Swaps in a minibinder against a DUF6673 domain-containing protein

The target was a DUF6673 domain-containing protein, or possibly one domain of it: MIINGVELEDLDIYDVEVAEKYEKVIENINKNQKFEGLKDSVVIRKLCEEIFNVFNELFGEGTDRKVFGDRVNLKICLEAFASLTDQINSQKEELENIVSKYSPNRAQRRAKK

The starting binder was: SEEEKAEAEIARLEKLTAETKAKLEKLQETLENNPDDLSISAIAIFNIIKYYNAITALEFRIELLQ

Modelled complex:
Amino acid sequence: MIINGVELEDLDIYDVEVAEKYEKVIENINKNQKFEGLKDSVVIRKLCEEIFNVFNELFGEGTDRKVFGDRVNLKICLEAFASLTDQINSQKEELENIVSKYSPNRAQRRAKK
Amino acid sequence: SEEEKAEAEIARLEKLTAETKAKLEKLQETLENNPDDLSISAIAIFNIIKYYNAITALEFRIELLQ
């Protein structure tokens, strides 16, 4: 996948170890962060550091430096996090298409919800 | 039975999905109501992305149990 112009190895969400790791990383995001009363610059830094950690946990130590360099830029970090999210969602949409092909009644029940 | 276990787990996941969607909708309202506040908007966008990921994971698990 390409994130902020940098090529990273694709995350195969159908691999159970990858899926479990992704779920754990997402669940731990911002679990204990508090933003009340902080200056905007502190909020920017804290949010970017959360996103750096997401990339390092998923792709390995040092990935944040590879993707972001020395920049702590909120727009770049949020766009990178959104792009990662879109890549994962595209994989899950592919599975839903496979399920629909072999189980039309299941797809119909899901669509009604 | 295995079918009864799957139906119970689906019901649990559907409740959690609905709760997470409600949190996401509240964050969308926060964005709409605070367009000029950098910190509020940034925190809301970040958490919208987080909850969207959580919802997608939950919906995937529900799909696999059906």
């Amino acid at each position: 996948m390409i994130i902020n112009g940098v090529e990273l190895e694709d995350l195969d969400i159908y691999d159970v170890e990858v899926a479990e790791k992704y779920e754990k990383v997402i669940e731990n995001i911002n679990k204990n962060q508090k933003f009340e009363g902080l200056k905007d610059s502190v909020v920017i830094r804290k949010l970017c550091e959360e996103i750096f950690n997401v990339f390092n946990e998923l792709f390995g130590e040092g990935t944040d430096r590879k993707v972001f360099g020395d920049r702590v830029n909120l727009k770049i970090c949020l766009e990178a996090f959104a792009s990662l999210t879109d890549q994962i969602n595209s994989q899950k949409e592919e599975l839903e298409n496979i399920v629909s092909k072999y189980s039309p009644n299941r797809a119909q029940r899901r669509a009604k919800k | 039975s295995e079918e009864e276990k799957a139906e119970a787990e689906i019901a649990r996941l559907e409740k959690l999905t609905a709760e997470t969607k409600a949190k996401l909708e509240k964050l969308q309202e926060t964005l709409e109501n605070n367009p000029d506040d950098l910190s509020i908007s940034a925190i809301a966008i970040f958490n919208i992305i987080k909850y969207y990921n959580a919802i997608t994971a939950l919906e995937f698990r529900i799909e696999l149990l059906q």

All structures and binding effects described here were computed, not measured.

In trial 1, with L38V/I43V/K50Q, the binder's predicted hold on the target loosened. Binder V38 still touched target D40, but the shorter side chain at binder position 43 lost target V43. Binder Q50 traded a hydrogen bond to the target's I29 backbone for one to its Q33. Either loss may have mattered, and the starting design was kept.

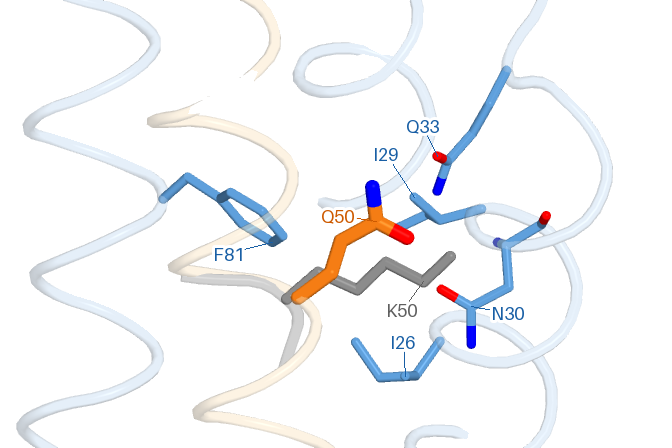
Binder swap K50Q near target I29, Q33 and F81, with the old side chain gray, the new one orange and target residues blue. Only one of the repeated predictions is pictured each time, with dashes for its possible hydrogen bonds; the discussion ignores those that don't recur across predictions.

In trial 2, A42I/I43E/E59Y yielded a far looser predicted binder and was dropped. No reliable bound arrangement emerged, so the new contacts were unknown. Binder A42 had rested against target L74, and binder I43 against target F35 and V43, so added bulk or charge plausibly disturbed this nonpolar patch.

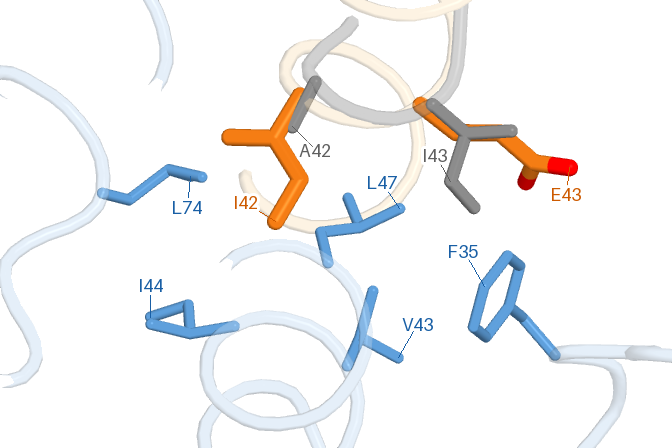
Binder swaps A42I/I43E with target F35, V43 and L74.

When N53L/E63L was introduced in trial 3, predicted binding improved greatly, making this the best design so far. Binder N53 had hydrogen-bonded to target Y22 and T85. Leucine gave up those side-chain bonds but added packing against target Y22 and F81, with a backbone hydrogen bond to the former. Binder E63 had paired with target R110 while lying near the negative target E96, whereas L63 settled against target K92, L95 and E96. Better nonpolar packing and relief of repulsion probably outweighed the lost polar bonds, though neither swap was tested alone.

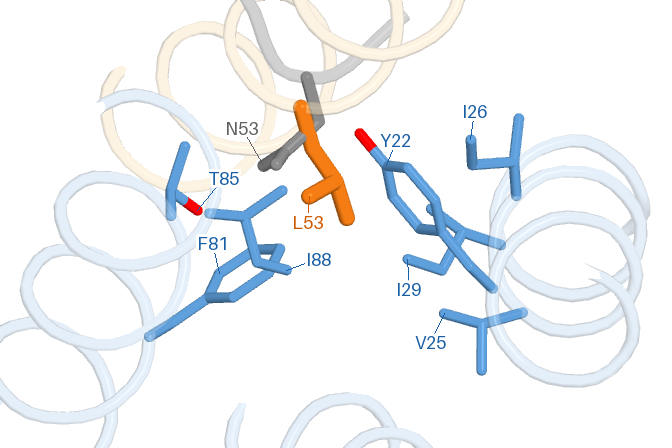
Binder swap N53L among target Y22, I26, F81 and T85.

Trial 4 put K50E/I62Y/L65V on that binder, and predicted binding fell sharply. The binder could not be placed with confidence, and the swaps were discarded. Binder K50 had lain against target I29, while the other two positions had little or no contact. That made the charge reversal a suspect, though an unproven one.

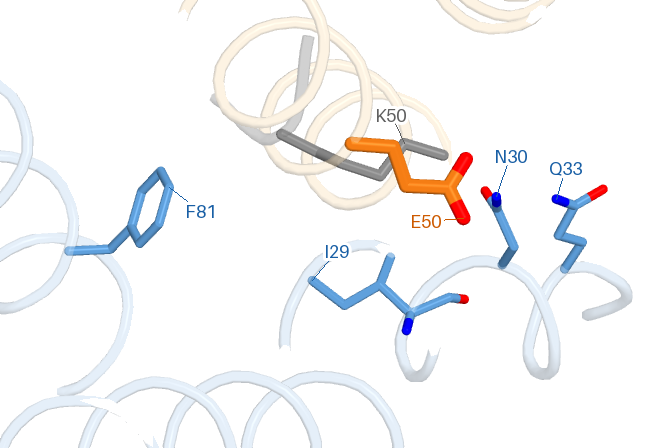
Binder swap K50E near target I29, N30 and Q33.

In trial 5, the effect of E59L/Q66F was a large reduction in modelled binding, so neither swap was kept. Binder L59 still touched target K92 but could not form the salt bridge that glutamate had by then acquired. Binder F66 leaned on target R110, abandoning glutamine's hydrogen bonds to target R106. Nonpolar contact apparently did not repay these losses.

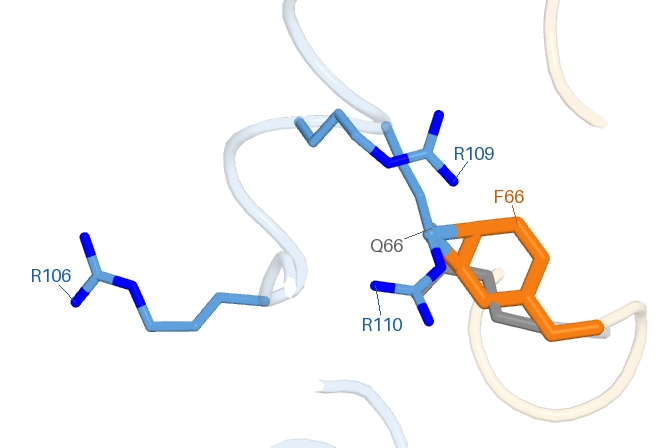
Binder swap Q66F beside target R106, R109 and R110.

In trial 6, L38K/L64E made the binder far inferior in predicted binding and was set aside. Binder L38 had rested on target D40, which lysine hardly reached despite its opposite charge. Binder E64 lost leucine's faint contact with target L95. These small changes did not readily explain so large a drop.

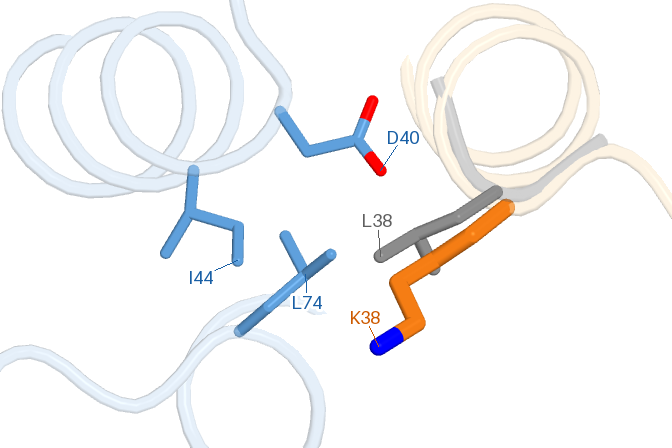
Binder swap L38K near target D40, I44 and L74.

With L58Y in trial 7, the predicted hold tightened, and the swap was carried forward. Neither leucine nor tyrosine at this position on the binder's second helix touched the target steadily. Elsewhere, binder L64 settled onto target L95, and binder Q66 lost its packing against target R106. The benefit was presumably indirect, and its cause remained unclear.

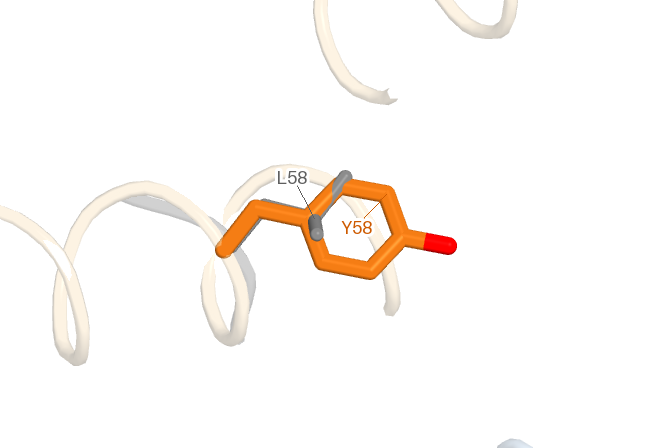
Binder swap L58Y, with no target residue close enough to be drawn.

In trial 8, L38R/A54R yielded a much looser predicted binder and was rejected. Binder R38 lay against target D40 without a salt bridge, and binder R54 hydrogen-bonded to target N30, where alanine had grazed target I26. The binder shifted, its A42 leaving target L74 and its S39 and I43 leaving target V43. Accommodating the long, charged side chains may have unseated that end of the helix.

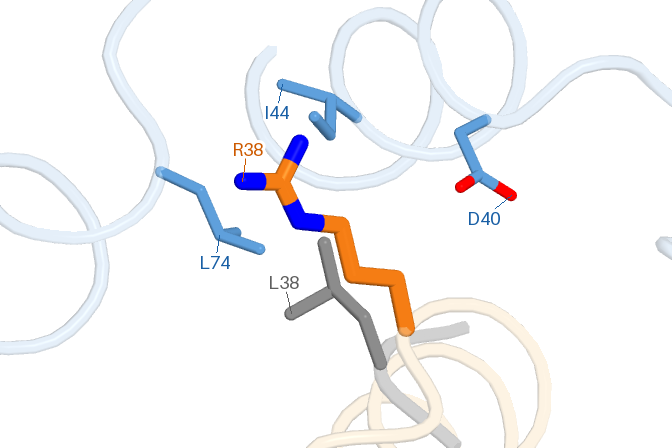
Binder swap L38R near target D40, I44 and L74.

When L27A/Y52E/A54I was introduced in trial 9, predicted binding improved, giving a new best design so far. Binder I54 packed against target I26, which alanine had only brushed, and binder I49 gained target T85. Against that, binder E52 lost tyrosine's contacts with target T85 and N89 and sat near the like-charged target D86. Position 27, on the binder's first helix, made no steady contact before or after. The added nonpolar packing was a plausible benefit, but a winning set can also carry unhelpful swaps.

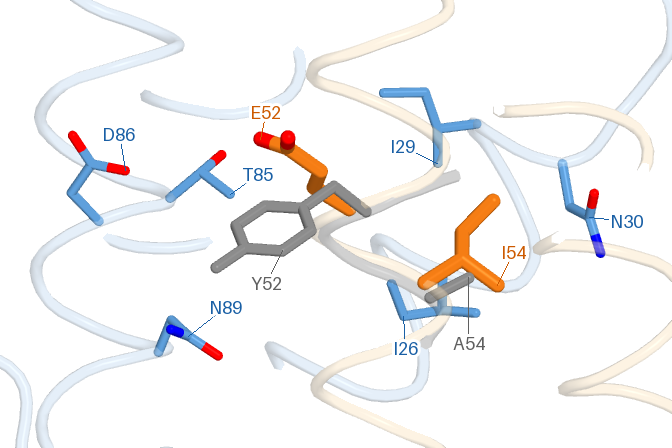
Binder swaps Y52E/A54I with target I26, T85, D86 and N89.

Trial 10 placed F46W/E59R on the new design, and predicted binding went far down, so both were dropped. Binder W46 touched the same target residues as phenylalanine had: I29, L47, E50, I51 and F81. Binder R59 gained a salt bridge to target E96 but put positive charge beside target K92, glutamate's former partner. That repulsion, or a poorer fit of the larger ring, could have been responsible.

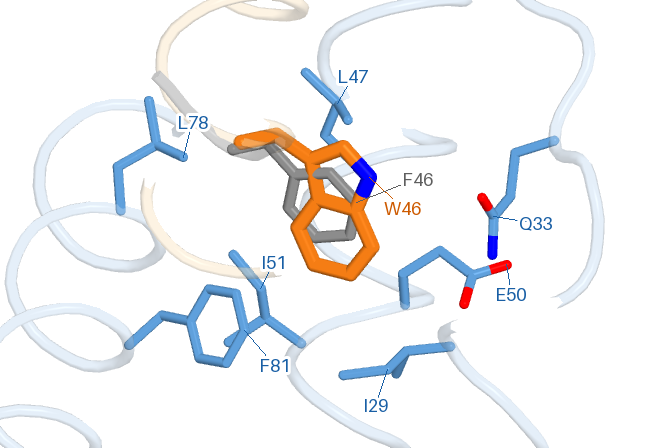
Binder swap F46W among target I29, L47, E50, I51 and F81.

In trial 11, the effect of A42L/L53M was reduced modelled binding, and the best design so far stood. Binder L42 reached only target L74, as alanine had. Binder M53 gained target V25 but lost target T85, as did binder I49. Methionine's flexibility or the bulk at position 42 may have cost more than the new contact returned.

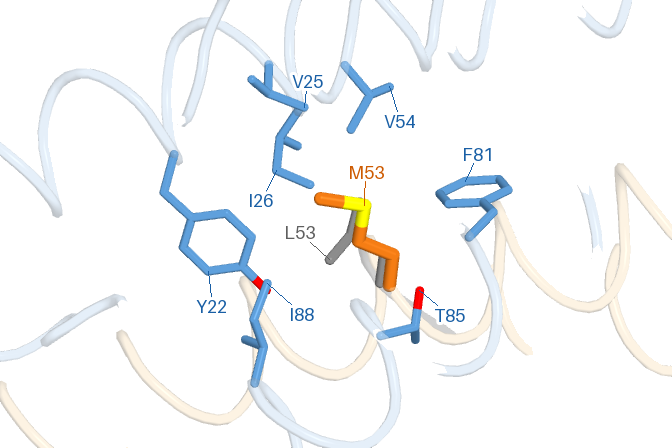
Binder swap L53M among target Y22, V25, F81 and T85.

In trial 12, F46L/R61L left the binder far inferior in predicted binding and was not retained. Binder L46 stayed in the nonpolar pocket, exchanging target E50 for target L78, while binder L61 merely grazed target E23, where arginine had made no steady contact. Binder I49 and K50 lost target T85 and F81, respectively. Leucine perhaps filled the pocket less well than an aromatic ring.

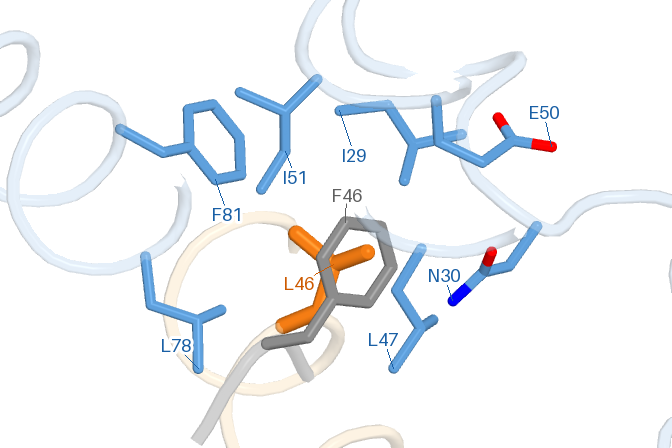
Binder swap F46L among target I29, L47, L78 and F81.

With L38M/F46R in trial 13, the predicted hold loosened greatly, and the pair was discarded. Binder R46 formed a salt bridge with target E50 but left target I51 and F81. Binder M38 added target V43 and I44, yet the binder moved and its S39 lost the hydrogen bond to target D40. A charge pair seemed a poor substitute for filling the pocket.

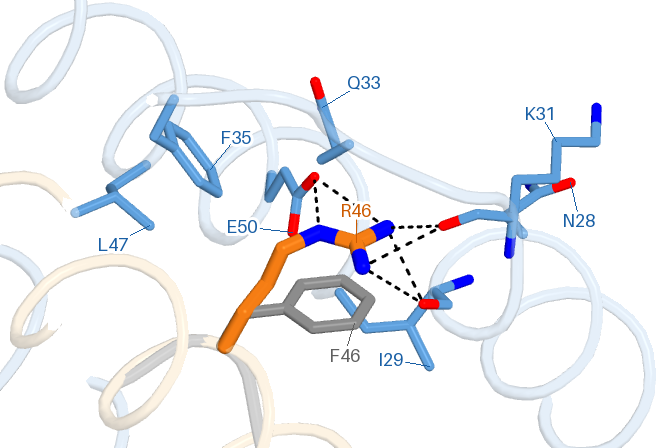
Binder swap F46R near target I29, Q33, F35 and E50, with the old binder laid onto the new pose.

In trial 14, F46Q alone yielded a far looser predicted binder and was not kept. Glutamine hydrogen-bonded to target E50 and touched target F35, but gave up target I29, L47, I51 and F81. The binder again shifted, losing the contacts of its S39 with target D40 and V43. This single swap gave the clearest evidence that the phenylalanine anchored the helix.

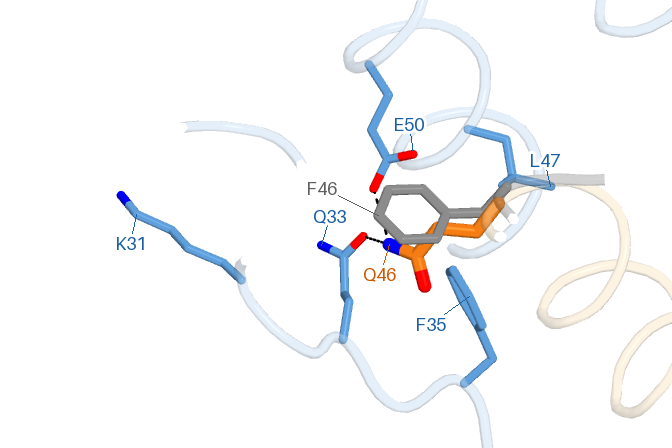
Binder swap F46Q near target F35, L47 and E50, with the old binder laid onto the new pose.

When A42N/K50D/L64F was introduced in trial 15, predicted binding weakened greatly, and the swaps were dropped. Binder N42 only skimmed target L74, and binder D50 sat near the like-charged target E50. Binder F64 left target L95 for target Y14, V16 and A19. As the binder moved, its F46 lost target I29 and I51, suggesting that the swaps together disturbed the anchor.

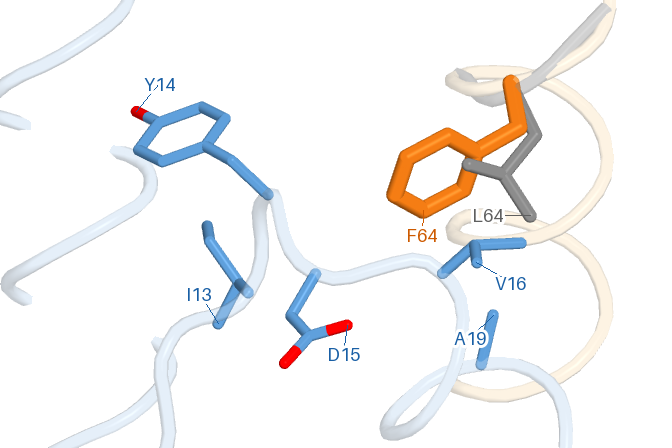
Binder swap L64F near target Y14, V16 and A19, with the old binder laid onto the new pose.

Trial 16 put K50W/L53W on the binder, and predicted binding dropped steeply, so neither was kept. Binder W50 retained target I29 and exchanged target F81 for I26. Binder W53 reached further, to target V25, V54, L58, L84 and I88, but binder I54 lost target I26 and binder L63 lost target K92. The bulky rings may have kept the rest of the helix from seating well.

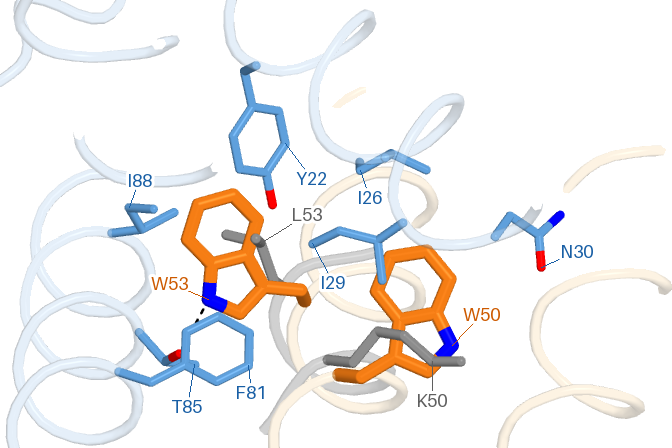
Binder swaps K50W/L53W with target Y22, I26, I29, F81 and T85.

The best design overall came from trial 9. It carried L27A/Y52E/N53L/A54I/L58Y/E63L and was predicted to bind far better than the start, with a confidently modelled interface.

Its sequence was: SEEEKAEAEIARLEKLTAETKAKLEKAQETLENNPDDLSISAIAIFNIIKYELIITAYEFRILLLQ

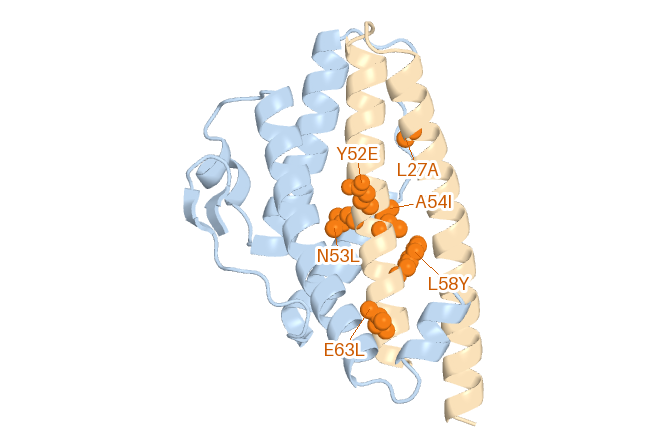
The whole final complex, with the target pale blue, the binder pale orange and side chains that differ from the start as orange spheres.

The predictions favored a largely nonpolar face along the binder's second helix. At its center, binder F46 occupied the pocket formed by target I29, L47, E50, I51 and F81, and every design that replaced it fared far worse. Binder I43, I45 and I49 flanked it, and binder T56, A57, F60 and L64 extended the face. The favored designs also had leucine at binder position 53 against target Y22 and F81, isoleucine at 54 against target I26, and leucine at 63 against target L95, although each arrived with other swaps. Tyrosine at binder position 58 helped without steady contact.

The predictions also favored keeping binder S39 hydrogen-bonded to target D40 and binder E59 paired with target K92, along with the binder's L38, small A42 and K50. They disfavored a polar side chain at binder position 46 and, on the weaker evidence of combined swaps, tryptophan at 46, 50 or 53, negative charge at 43, 50 or 64, and positive charge at 38, 54 or 59.